User: The target is an anti-sigma factor antagonist from a Planctomycetota bacterium.

Target sequence: MRKFELKTQIVQKTLCARLSSDVDSGNAVILRSELAKAIQNGPPVVLLDLADVRKMDSAGIAVLVEMHDRLKQEGRQMGLINTPETVRGLLELLGVFEIYADMETGLKATKKLQANWQRLHDPTKPVE

Starting binder: SEVEEIEEFLGEIRQALRDVRSGRDSGDNRDLIYILESFQRRVVRRYRQARRRRRRRRRRRRR

The two are predicted to dock like this:
Amino acid sequence: MRKFELKTQIVQKTLCARLSSDVDSGNAVILRSELAKAIQNGPPVVLLDLADVRKMDSAGIAVLVEMHDRLKQEGRQMGLINTPETVRGLLELLGVFEIYADMETGLKATKKLQANWQRLHDPTKPVE
Amino acid sequence: SEVEEIEEFLGEIRQALRDVRSGRDSGDNRDLIYILESFQRRVVRRYRQARRRRRRRRRRRRR
């Protein structure tokens, strides 16, 4: 069984999540569970780091699309960074994802959405 | 081409669905089937859009 790990950190008020291995139908459910936990009550922008992903099948991509749609319904955004050539063509073809070359580019491109989120989703209006 | 690349990807989705459906009947597998079916519908819409764009470009050279 391949070990799957999601390493997360907050950089400039953005959730940066790095996938540690390839994704297939054997671990897509684990990926889904780990991503859902990581994005719950988190920052408005999520950047997924694919530097260590050499192969991602349709099950893995379907999970990412599901998470993208959940975030979008909340006025949030998911972007992809460090996307290897082996998976980039297909991800670009789908036209679902915002794809950035690296973390610096992704952080720069999403600053306006982050600032707008803060204005519209004032943290003084809590839902416990 | 864009249209042919999407067709290949639809084939991959069909294969993934066959693989999961032939496995154990579990809650996790049912969730994955649902996710894959929803994803398949999205990719079919993309395919149809790509075919329409190609048809419109071919028509514009006629008078």

Reply: All structures and binding effects here are computed, with a model's interface score standing in for measurement.

User: What does Glu5Phe/Ile6Ala/Phe9Trp/Leu32Ile do to the binder?

Reply: It is predicted to impair binding severely. In the starting design, our baseline, Phe9 on helix 1 rests against target Ser58, Ile61, Leu90 and Leu94, and Ile6 against Leu93. The variant has no reliable docking. Tryptophan may crowd this largely hydrophobic patch, but four simultaneous mutations obscure the cause.

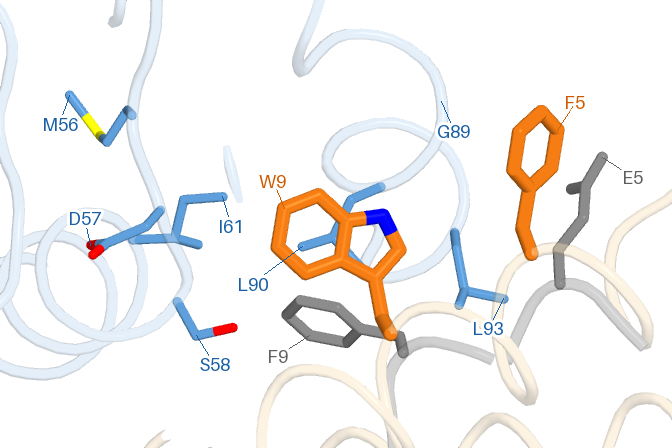
Phe9Trp and Glu5Phe near target Ile61, Leu90 and Leu93, with old side chains gray, new ones orange and target residues blue. Each close-up shows one of several predicted models, with close polar atoms joined by dashes; the discussion ignores those that don't recur across predictions.

User: And Asp28Asn/Arg46Tyr, on helix 2?

Reply: This variant is inferior by the score. Asn28 loses aspartate's contact with target Val29. Arg46 hydrogen-bonds to the backbone of target Leu93 and Leu94, whereas tyrosine touches both but bonds only to Leu93. Either mutation could be responsible.

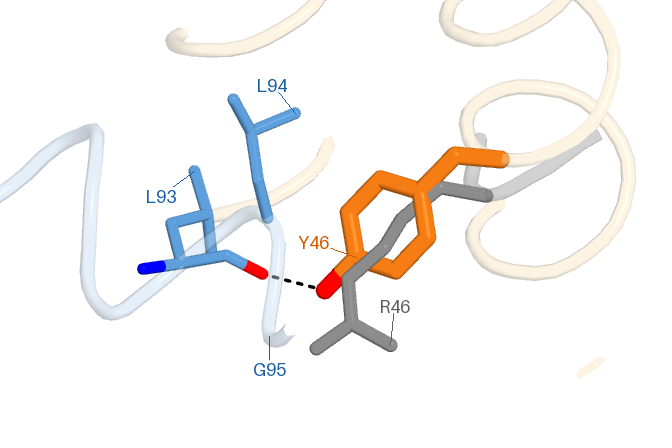
Arg46Tyr beside target Leu93, Leu94 and Gly95.

User: How does Phe39Met/Val43Ala fare?

Reply: It is far inferior by the score. Phe39, on helix 2, covers target Ile61, Ala62, Val65 and Leu94. Methionine misses Ile61, and Ala43 gives up a faint contact with Leu94. A flexible chain probably fills this nonpolar surface less well than a ring.

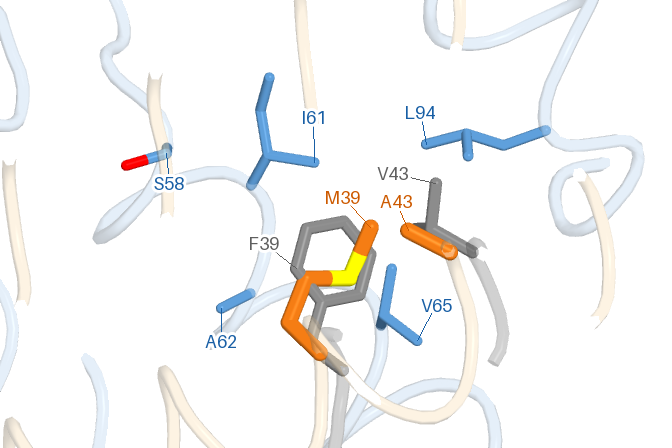
Phe39Met and Val43Ala near target Ile61, Val65 and Leu94.

User: What about Glu5Asn/Arg46His?

Reply: Predicted binding is essentially unchanged, so the baseline stays. Histidine preserves both of arginine's bonds to the target backbone, and Asn5 leans more on target Leu93, while a few contacts elsewhere disappear.

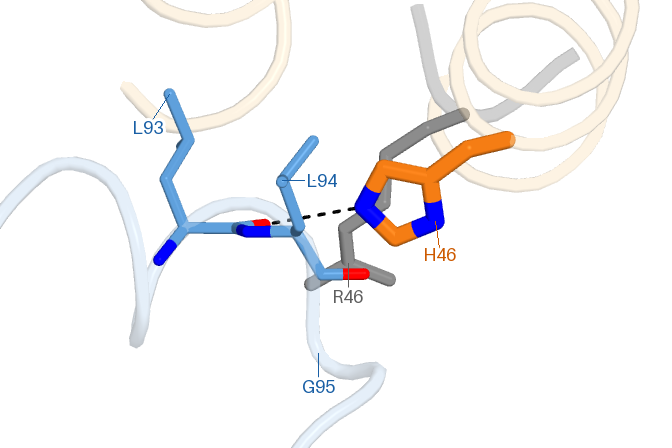
Arg46His beside target Leu93 and Leu94.

User: What happens with Glu2Leu/Ile35Lys/Leu36Gln/Arg46Lys?

Reply: The mutations are predicted to impair binding greatly, leaving no dependable placement. On helix 2, Ile35 normally lies against target Arg32, Ala62 and Glu66, with Leu36 grazing Ser58, Ala59 and Ala62. Polar replacements may be costly to bury there.

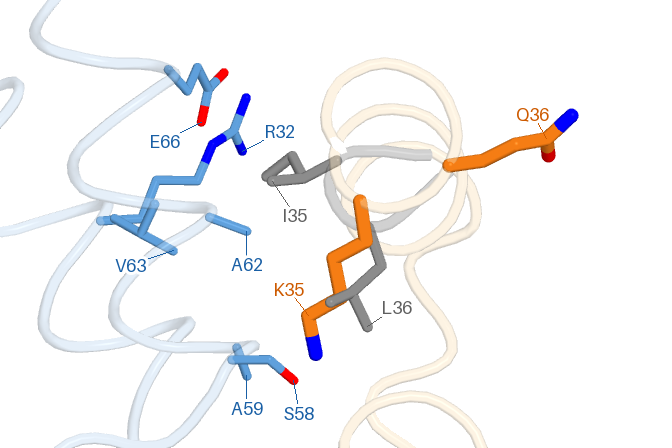
Leu36Gln and Ile35Lys overlaid on the baseline pose, near target Arg32, Ala59 and Ala62.

User: And Glu2Leu/Ile6Thr/Phe9Ser/Asp28Leu?

Reply: By the score it is much inferior, and its docking is uncertain. Serine cannot span target Ile61, Leu90 and Leu94 as Phe9 does, and threonine offers Leu93 less nonpolar surface than Ile6. Lost hydrophobic packing is a plausible cause.

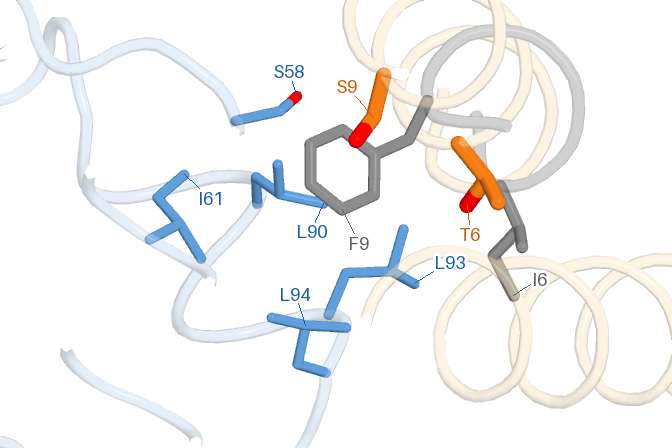
Phe9Ser and Ile6Thr near target Ile61, Leu90 and Leu93.

User: What comes of Ile13Asp/Leu36Phe/Phe39Tyr/Arg42Asp?

Reply: This set is predicted to impair binding sharply, and no trustworthy complex emerges. Binder Arg42 forms a salt bridge with target Asp69, which aspartate would be expected to repel. Tyr39 also brings a hydroxyl to a nonpolar site, though neither effect is isolated.

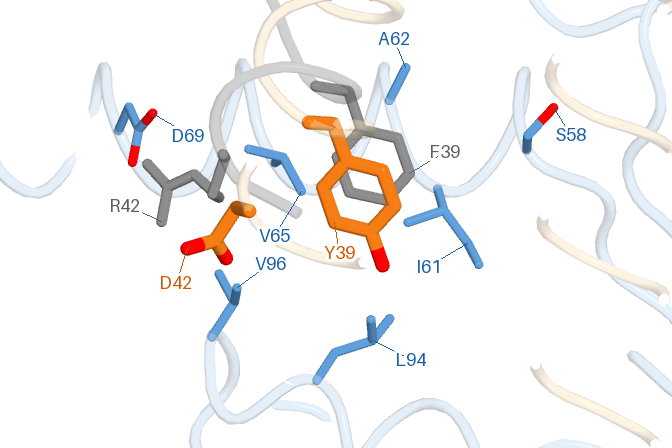
Phe39Tyr and Arg42Asp near target Val65, Asp69 and Val96.

User: How about Glu12Phe/Phe39Trp?

Reply: The pair is far inferior by the score, with no well-defined binding position. Glu12 only brushes target Ser58, so suspicion falls more on Trp39, which may be too bulky for the space by target Ile61 and Val65.

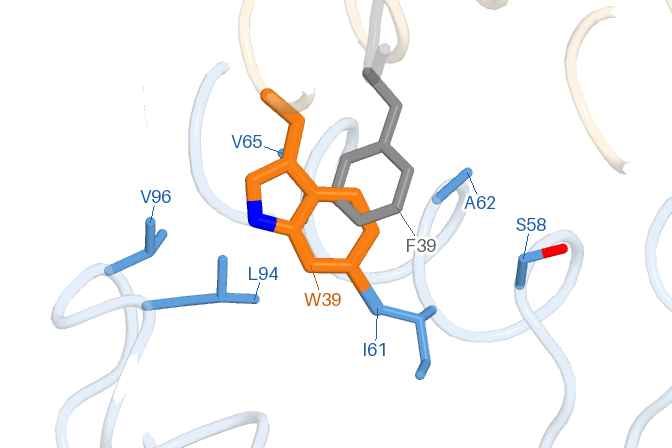
Phe39Trp near target Ile61, Ala62 and Val65.

User: What does Asp28Tyr/Ile35Tyr give?

Reply: It is predicted to impair binding heavily. The model cannot place this binder convincingly. Large rings may not fit where Asp28 meets target Val29 and Ile35 meets target Ala62.

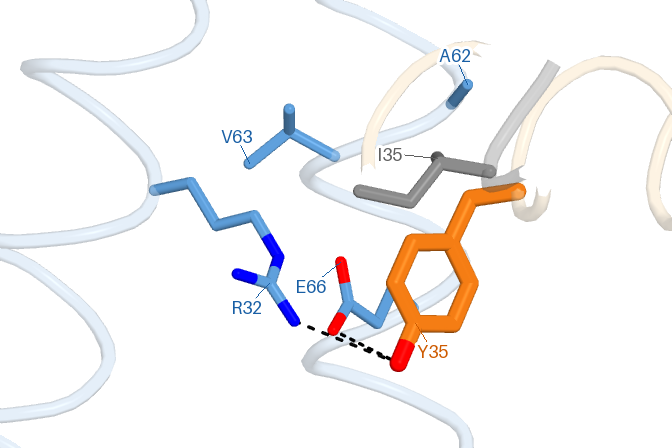
Ile35Tyr near target Arg32, Ala62 and Glu66.

User: And Ile6Leu/Ile13Thr, on helix 1?

Reply: This variant is superior by the score and becomes the baseline. Ile13 hardly reaches target Ser58, but Thr13 sits against it and hydrogen-bonds to it, as binder Glu12 now does too. Leu6 touches target Leu93 more lightly than isoleucine did, so giving the serine polar partners seems the likelier benefit.

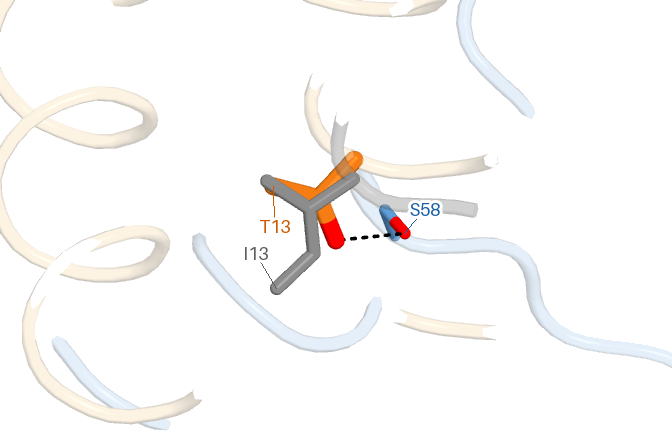
Ile13Thr beside target Ser58.

User: What is the effect of Asp31Leu/Arg46Val?

Reply: It is predicted to improve binding, and both mutations carry forward. Leu31 keeps contact with target Arg32 without aspartate's salt bridge, while Val46 gives up the backbone bonds to target Leu93 and Leu94. Binder Leu32 and Leu36 now settle against target Ser25 and Ser58, respectively. Closer seating of helix 2 may outweigh the lost polar bonds.

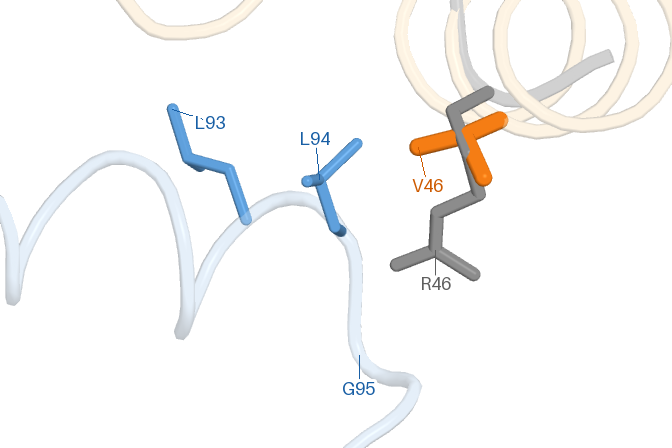
Arg46Val beside target Leu93 and Leu94.

User: What if the binder takes Thr13Ile/Leu31Asp?

Reply: Restoring these starting residues is inferior by the score. The salt bridge to target Arg32 returns, but position 13 loses its hydrogen bonds to target Ser58, and binder Leu6, Leu32 and Leu36 lose packing. The bridge apparently cannot compensate.

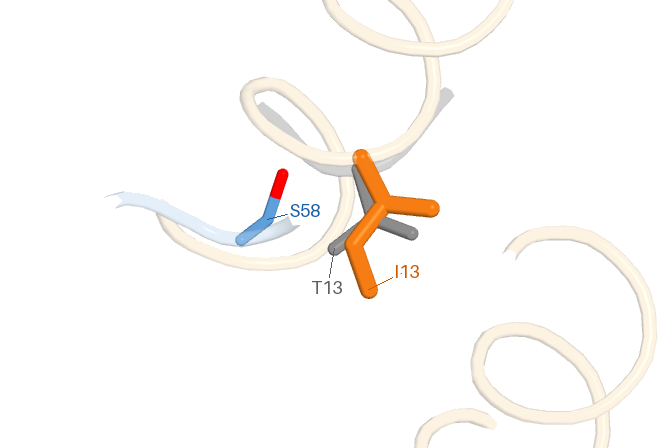
Thr13Ile beside target Ser58.

User: How does Glu5Pro/Ala16Asn/Ser22Gly/Ser38Asn compare?

Reply: It is superior by the score, making it the new baseline. Where Ala16 scarcely meets target Ser58, asparagine hydrogen-bonds to both Asp57 and Ser58. Pro5 maintains contact with target Leu93, and positions 22 and 38 make no lasting contact. Asn16 may drive the gain, even though Thr13 loses hydrogen bonding and Glu12 approaches the like-charged target Asp57.

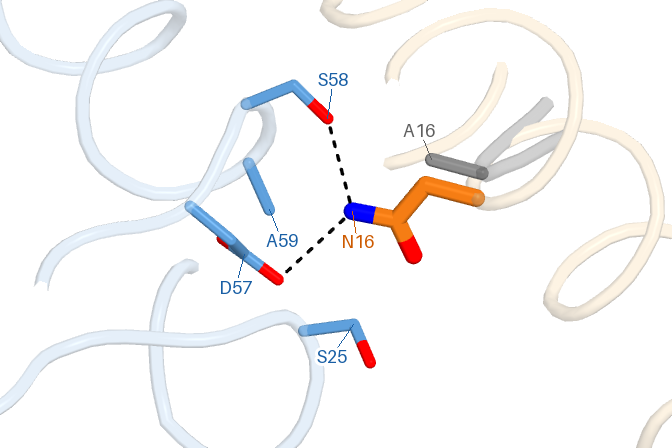
Ala16Asn near target Asp57 and Ser58.

User: And Ile35Lys/Leu36Lys?

Reply: These are predicted to impair binding drastically, with no credible docking. In the baseline, Ile35 contacts target Ala62 and Leu36 contacts target Ser58. Two lysines would probably bury charge there, close to the positive target Arg32.

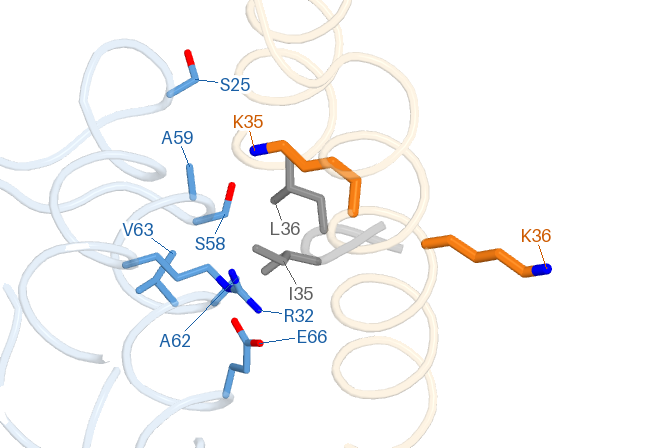
Ile35Lys and Leu36Lys overlaid on the baseline pose, near target Arg32, Ser58 and Ala62.

User: What about Phe9Lys/Phe39Ile?

Reply: The score rates it greatly inferior, and the binder's placement is unresolved. Both rings that cover target Ile61 are gone. Lysine likely suits the hydrophobic patch poorly, and isoleucine has less reach than phenylalanine.

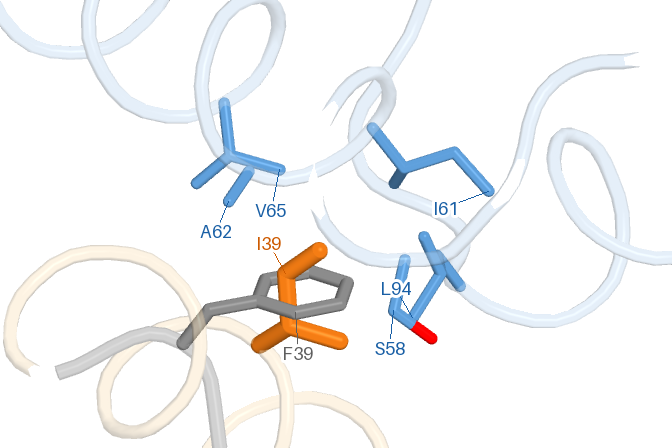
Phe39Ile near target Ile61, Ala62 and Val65.

User: What does Glu12Ala/Phe39His do?

Reply: It is predicted to impair binding substantially. Ala12 removes the like-charge pairing with target Asp57, but also the hydrogen bonds to Ser58. The smaller, more polar His39 holds only target Ala62, losing Ser58, Ile61 and Val65. Both losses could contribute.

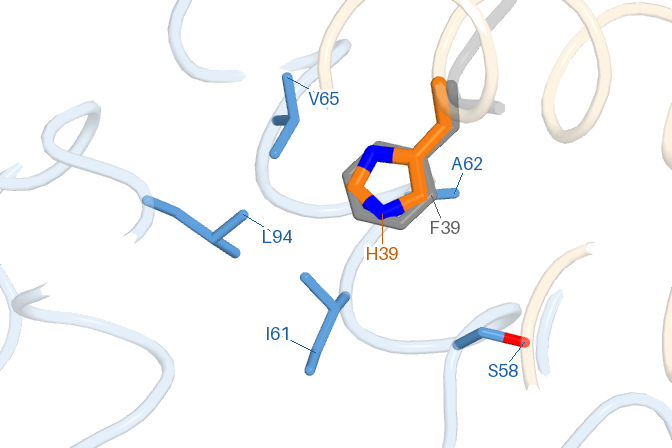
Phe39His near target Ile61, Ala62 and Val65.

User: Which design is best overall?

Reply: The current baseline, Glu5Pro/Ile6Leu/Ile13Thr/Ala16Asn/Ser22Gly/Asp31Leu/Ser38Asn/Arg46Val, is far superior to the start by the score, with a confidently predicted interface.

Final binder: SEVEPLEEFLGETRQNLRDVRGGRDSGDNRLLIYILENFQRRVVRVYRQARRRRRRRRRRRRR

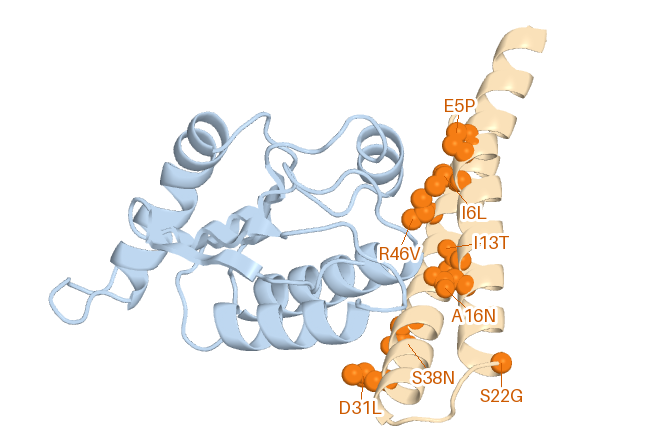
The final complex, with the target pale blue, the binder pale orange and side chains that differ from the start as orange spheres.

User: What does this target want from a binder?

Reply: The predictions favor phenylalanine at binder positions 9 and 39, together covering target Ile61, Ala62, Val65, Leu90 and Leu94. Aliphatic side chains suit positions 6, 31, 32, 35 and 36. Polar Glu12, Thr13 and Asn16 suit the target's Asp57 and Ser58 region, and Arg42 pairs with target Asp69. The salt bridge from position 31 and the backbone bonds from position 46 appear dispensable.

The predictions argue against replacing either phenylalanine, putting polar or aromatic residues at 35 and 36, or reversing the charge at 42. Because every variant combines mutations, each single-position preference remains an inference.